# A nanobody against a Lachnoanaerobaculum DUF3791 protein

The binder covers a mostly helical surface of a DUF3791 domain-containing protein from Lachnoanaerobaculum, where hydrophobic side chains lie among charged ones. It is a nanobody that meets this surface with both its framework and its CDR loops.

Target sequence: MEREIIYDISVLEYVLFCIEGLAKKLGKDGREVYQILTEDSDILNSYIVPSYDVLHTQGKDYIIEDILDVMKKRGLTV

Starting binder: QVQLVESGGGLVQAGDSLRLACAASGIPSSINLIGWFRQAPGKEREYIARINTRGGSTYYADSVKGRYTISRDNAKNTAYLQMNSLKPEDTANYYCAAFSGYISGGRPGVSIYWGQGTQVTVSS

Predicted structure:
């Protein structure tokens, strides 16, 4: 499996936006949210990153509620 | 084990300068971006600056643009934040984070490594 370093600042900033929005909504630290999305699940890289093209133009509340729904569907208790 | 450690914080007077450092160990060579954040008591975390590790391009939030400069020393695995003309409203805990944006097996991915923070206090 090869890894290429691909820099796309818009995607990285979108990921940050999602993490900070979830942190505020859940009353958690951004590091804790990152752990939930990458260690307790794979939502960051299986959903959030791939959904950038579709979701990044939506409003903040829509994006955050959409991700919260995915977390619930995958059995995370937050 | 990846670790980021911030240093250089402290108590200074308005108008002073400080230089923060974000020292990294165990960081994979695939890091694409190093960023700085700050959080004042009772306020939301603010994304203030970042540098692209490939081309050196930078971003600054309007609140710090013109006063702060981000740079890096790849040989030391260290990013720096030079903060000039400091104001009391710059008082905050300052955090760094390292981002790896990559493609593996045709799938994009992002990894984030977080620092612990260093306090900056600017008195009038």
């Amino acid at each position: 499996m090869e890894r290429e370093i691909i820099y796309d600042i818009s995607v990285l900033e979108y990921v940050l936006f999602c993490i900070e929005g979830l942190a505020k909504k859940l009353g958690k630290d951004g590091r804790e949210v990152y752990q939930i999305l990458t260690e307790d699940s794979d939502i960051l890289n299986s959903y959030i990153v791939p959904s950038y093209d579709v979701l990044h133009t939506q409003g903040k509340d829509y994006i955050i509620e959409d991700i919260l729904d995915v977390m619930k569907k995958r059995g995370l208790t937050v | 084990q990846v670790q980021l450690v911030e240093s250089g914080g402290g108590l200074v007077q308005a108008g002073d300068s400080l230089r923060l450092a974000c020292a990294a160990s165990g960081i994979p060579s695939s890091i694409n971006l190093i960023g700085w954040f700050r959080q004042a008591p009772g306020k939301e975390r603010e994304y203030i600056a970042r540098i692209n590790t490939r081309g050196g391009s930078t971003y600054y939030a309007d609140s710090v643009k013109g006063r702060y400069t981000i740079s890096r020393d790849n040989a030391k695995n260290t990013a720096y934040l030079q903060m000039n003309s400091l104001k009391p409203e710059d008082t905050a805990n300052y955090y760094c984070a390292a981002f790896s944006g990559y493609i593996s097996g045709g799938r994009p991915g992002v990894s984030i490594y977080w620092g612990q923070g260093t306090q900056v206090t600017v008195s009038s």

Numbering is sequential along each chain, with no antibody scheme. All structures and binding outcomes here are computed, and none is measured. Every replacement is made in the binder, and each variant is compared with the template, the best design so far.

## CDR3 and the target's N-terminal stretch

The first variant combines N52I, F99L and G101S. N52 has no steady contact, F99 grazes target L12, and G101 skims target E4, I5, I6 and L12. Adding these replacements should make binding tighter, and the variant becomes the template. I52 packs against target I9, and L99 against L12 and L16. S101 rests on L12 and hydrogen-bonds to the backbone of target I6 and D8. Better hydrophobic packing and a new polar anchor may both help, though their shares cannot be separated.

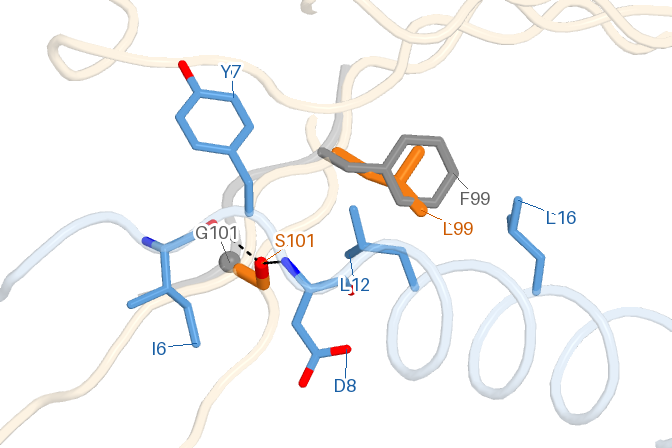
G101S and F99L near target I6, D8, L12 and L16, with old side chains gray, new ones orange and target residues blue. Here and below, any dashes link polar atoms that lie close in one sampled model; the discussion ignores those that don't recur across predictions.

S100R replaces a serine that only brushes target L12. Predicted binding stays about where it was, and the template is kept. R100 forms a salt bridge with target E2, but S101 loses its backbone-to-backbone hydrogen bond with target I6, so gains and losses may cancel.

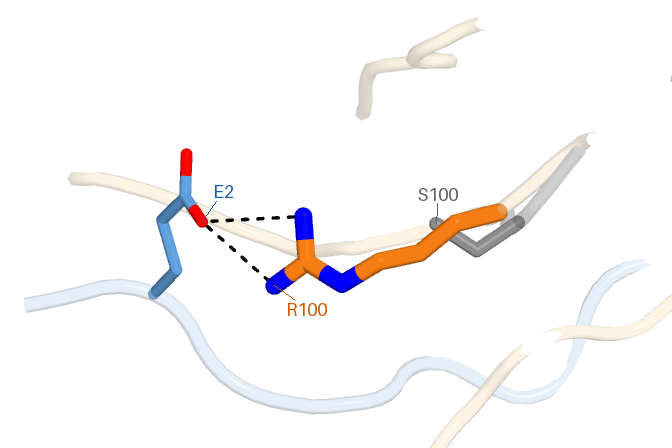
S100R beside target E2.

S111 lies loosely against target R3 and Y34. With S111D in place, the binder is predicted to roughly match the template, which stays. D111 pairs with R3, but an exposed salt bridge may barely repay the cost of shedding water.

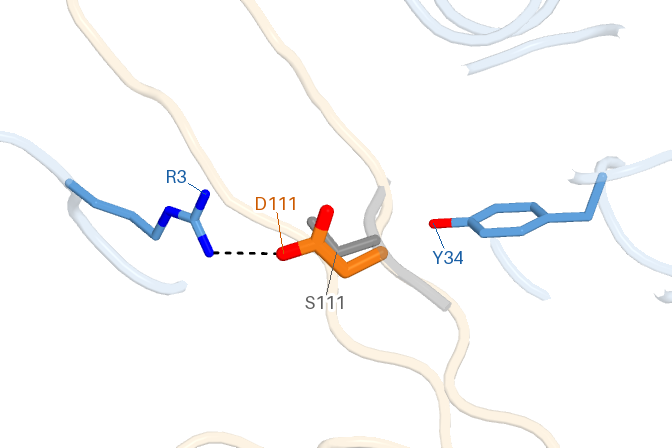
S111D with target R3 and Y34.

## The helical face around L12, L16 and Y34

Next come S104K, G109Y and I112F. S104 grazes target E2 and R3, G109 grazes N45 and V49, and I112 packs on target Y34 and hydrogen-bonds to it through the backbone. The variant is predicted to be strongly affinity-lowering. F112 keeps the Y34 contacts and reaches target L16 and I19, Y109 meets N45, and K104 hardly engages E2. Binder W114 loses its packing on Y34, so the larger rings may crowd the fit.

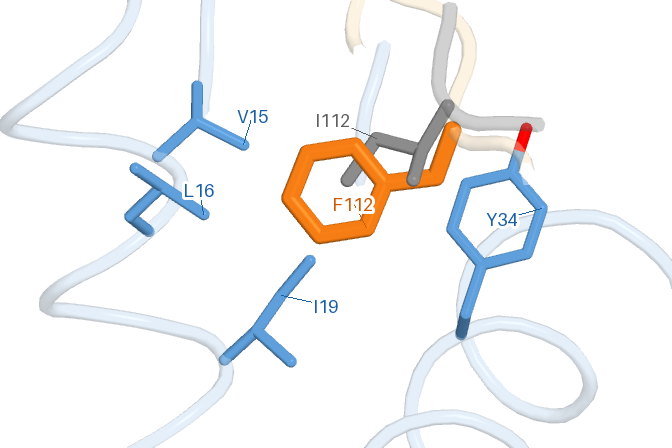
I112F among target V15, L16, I19 and Y34.

L33V shortens a CDR1 residue that packs on target L12 and L16. This replacement alone should make binding much weaker. V33 keeps L12 but no longer reaches L16, suggesting that leucine's length and shape suit this hydrophobic patch.

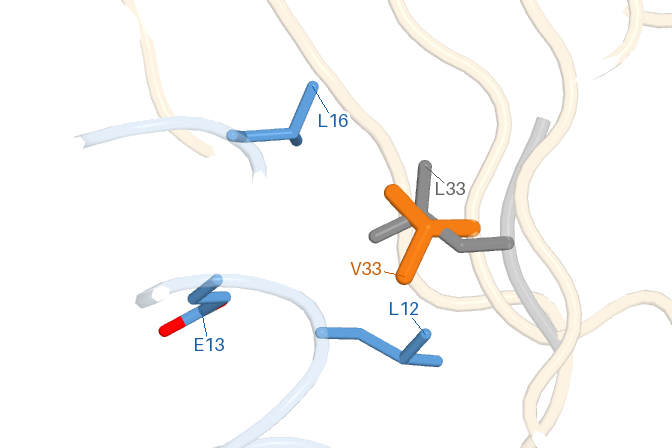
L33V facing target L12, E13 and L16.

R50D, Y102R and S104N arrive together. R50 forms a salt bridge with target E13, Y102 packs on target R3 and I5, and S104 skims E2 and R3. Here, predicted binding gets far worse. R102 and N104 both meet E2, the arginine through a salt bridge, but D50 puts a negative charge beside E13. Turning attraction into repulsion is a plausible cause, although R50D is not tested alone.

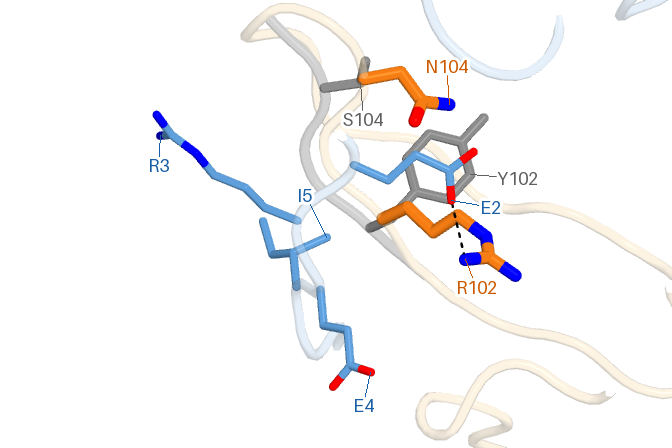
Y102R and S104N near target E2, R3, E4 and I5, with the old binder laid onto the new pose.

The next variant carries R54D, P108R and I112L, where the old residues pack on target Y7, V49 and Y34, respectively. With these in place, the binder is expected to underperform the template. D54 stays on Y7 and adds a backbone hydrogen bond, R108 meets target I6 and pairs with D8, and L112 keeps the Y34 contacts. Binder W114 loses Y34 and binder R45 loses its packing on target D29, which may outweigh the gains.

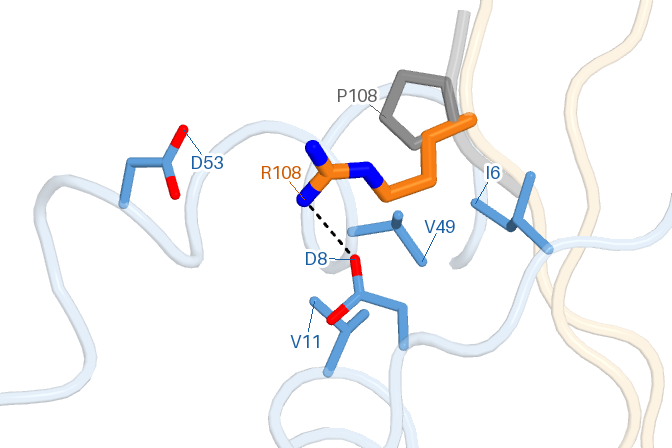
P108R with target I6, D8, V11, V49 and D53.

N32M replaces an asparagine lying against target Y7 and L12. The variant is predicted to be affinity-preserving and is not carried forward. M32 adds packing on target I5 and I6, but the contacts do not explain why this brings no benefit.

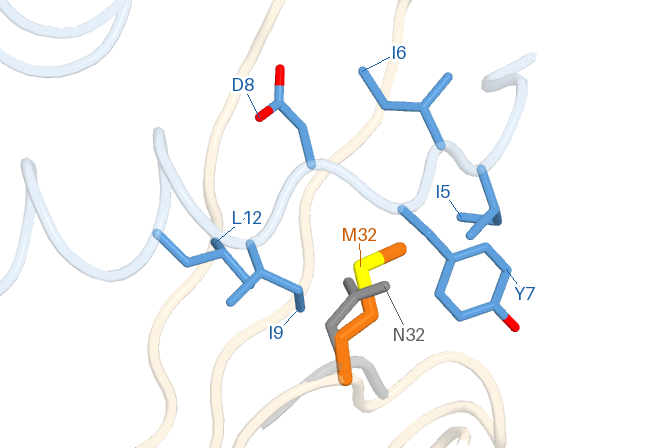
N32M beside target I5, I6, Y7 and L12.

S30N, L33P and L99V change a serine on target I5 and the leucines covering target L12 and L16. Adding them should make binding far weaker. No reliable pose emerges, so new contacts cannot be read. Shortening both leucines probably underfills the patch, and proline may also distort CDR1.

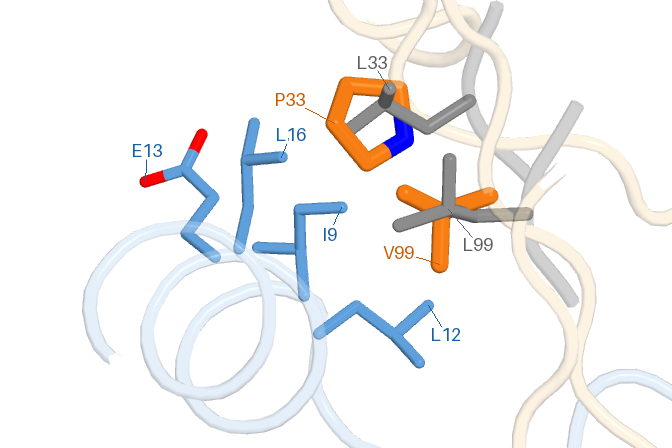
L33P and L99V near target I9, L12, E13 and L16.

## CDR3 beside Y34, V49 and D8

S111L returns to the serine that grazes target R3 and Y34. This time predicted binding gets better, and the variant becomes the template. L111 still makes only glancing contact with them. Elsewhere, binder R45 gains a salt bridge with target E20, while binder G115 loses its backbone hydrogen bond to target R31. These contacts do not clearly account for the improvement.

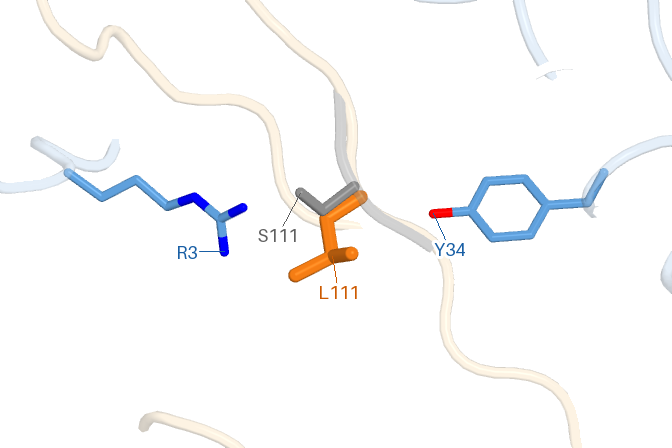
S111L with target R3 and Y34.

L33V, S101E and P108Y follow. In this template L33 packs on target L12, S101 touches L12 and bonds to the backbone of target I6 and D8, and P108 rests on target V49. With all three in place, the binder is predicted to fall far short of the template, and it has no dependable pose. L33V was already costly alone, and glutamate near D8 could add repulsion.

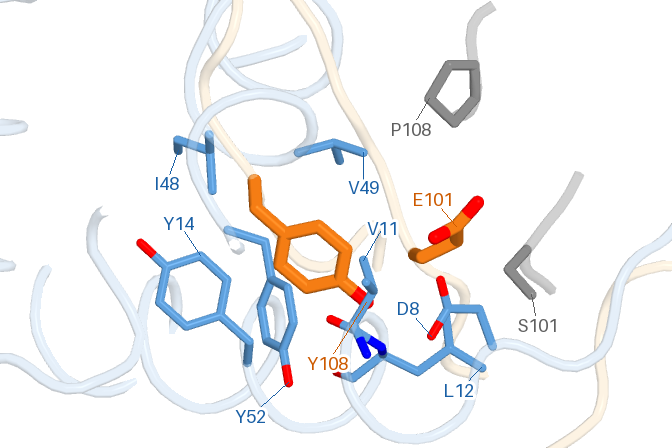
S101E and P108Y near target D8, L12 and V49, with the variant laid onto the earlier design's pose.

S100R and P108R reappear, now with G109K. S100 brushes target L12, P108 packs on V49, and G109 skims N45 and V49. The variant is predicted to be affinity-enhancing and becomes the template. R108 lies along target Y7, V11 and V49 and forms a salt bridge with D8, to which S101 now also hydrogen-bonds. K109 packs on N45, while R100 stays marginal. Arginine plausibly suits position 108 by offering both a long aliphatic stem and a positive tip. Yet P108R also appeared in a variant predicted to be weaker, so its companions and background seem to matter.

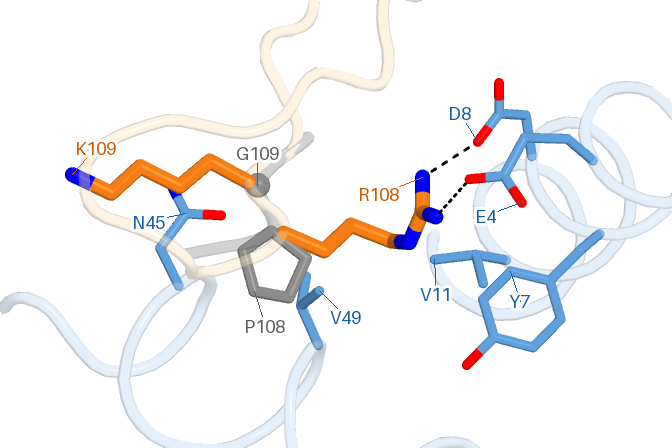
P108R and G109K with target Y7, D8, V11, N45 and V49.

## The contacts around D8, N45 and Y34

R54N, S101G and I112L alter residues that now touch target I5, target D8 and L12, and target Y34, respectively. Adding them should make binding much weaker. N54 has no steady partner, and G101 only skims Y7 and L12. L112 holds Y34, but binder W114 loses it, and R108 leaves target V11 and V49. Removing the serine hydroxyl may help loosen the loop.

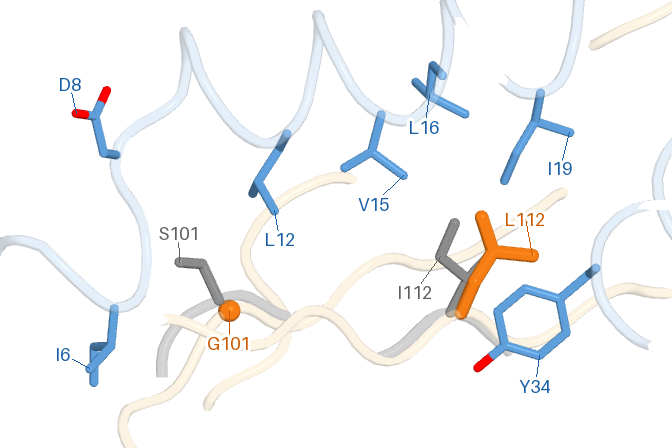
I112L and S101G near target D8, L12, L16 and Y34.

K109L replaces the lysine resting on target N45. Predicted binding gets far worse. L109 still packs on N45, but S101 loses its hold on target D8, and R54 leaves target I5. The effect appears indirect, perhaps because a branched hydrophobic side chain shifts the loop.

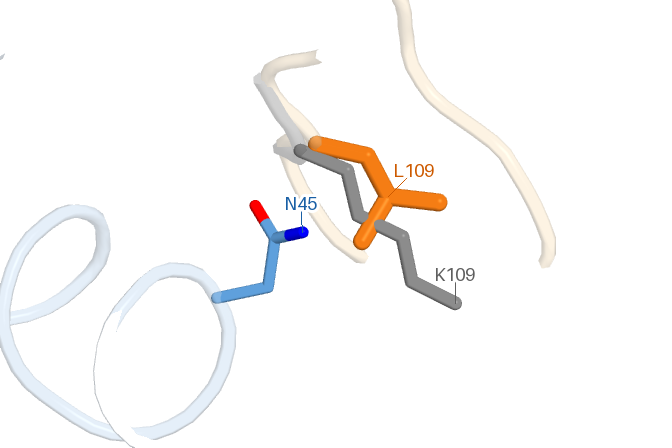
K109L beside target N45.

R107H, R108L and I112L come next. R107 has no steady contact, R108 spans target Y7, D8, V11 and V49, and I112 sits on target Y34. With these in place, the binder is expected to underperform the template. H107 remains unengaged and L112 keeps Y34. L108 retains V11 and V49 but loses Y7 and the D8 salt bridge, while S101 lets go of D8 and L12. Leucine apparently does only part of arginine's job.

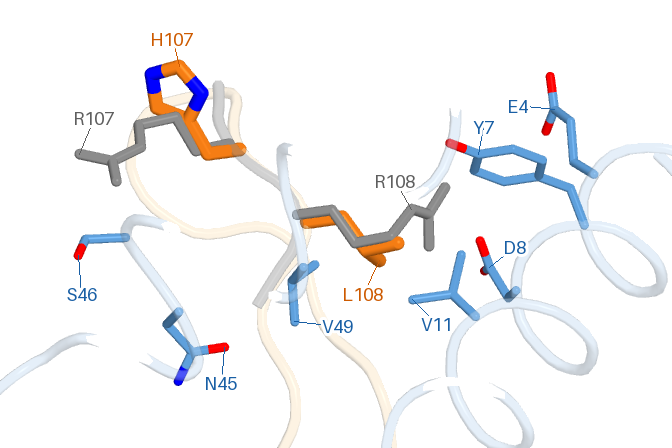
R108L and R107H near target Y7, D8, V11 and V49.

R54K, S101D and I112R change the residues on target I5, target D8 and L12, and target Y34, respectively. The variant is predicted to lower affinity sharply, and no trustworthy pose is found. Aspartate could repel D8, and arginine would bring a charge into largely hydrophobic surroundings.

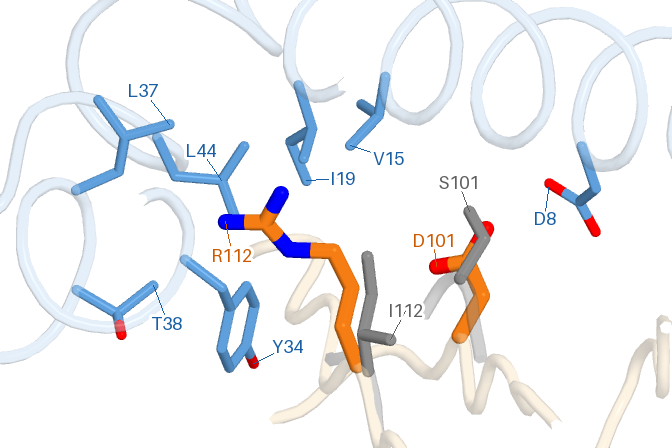
I112R and S101D near target D8, V15, I19 and Y34, with the variant laid onto the earlier design's pose.

## The interface as a whole

The best design carries N52I, F99L, S100R, G101S, P108R, G109K and S111L. It is predicted to bind far better than the starting nanobody, with a confidently modelled interface.

Final binder: QVQLVESGGGLVQAGDSLRLACAASGIPSSINLIGWFRQAPGKEREYIARIITRGGSTYYADSVKGRYTISRDNAKNTAYLQMNSLKPEDTANYYCAALRSYISGGRRKVLIYWGQGTQVTVSS

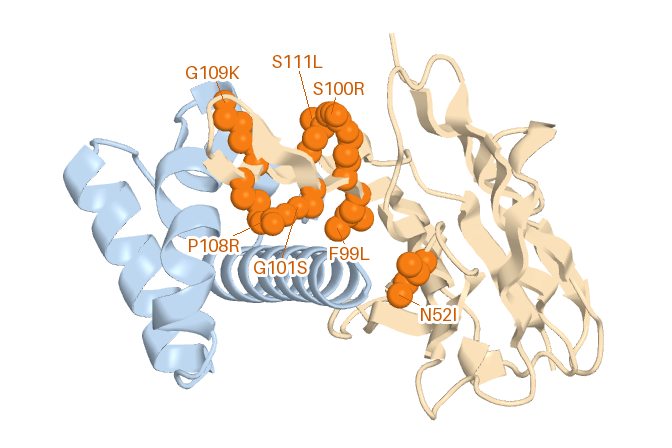
The final complex, with the target pale blue, the binder pale orange and side chains that differ from the start as orange spheres.

The predictions favor hydrophobic cover for target I9, L12, V15 and L16, supplied by binder L33, I52, L99 and V110 with framework F37 and Y47. Binder I112 and W114 cover target Y34. Around this core, they favor a small hydrogen-bonding serine at 101 and arginine at 108 toward target D8, with lysine at 109 on N45. Binder R50 and E44 complement target E13 and K24. Single replacements support leucine over valine at 33, lysine over leucine at 109, and leucine over serine at 111. The other preferences rest on combined replacements or modelled contacts.

The predictions argue against shortening the core leucines, placing acids near target D8 or E13, and replacing I112, though that residue is never changed alone. Extra contacts with the target's N-terminal E2, R3, I5 and I6 bring no predicted gain from any single replacement.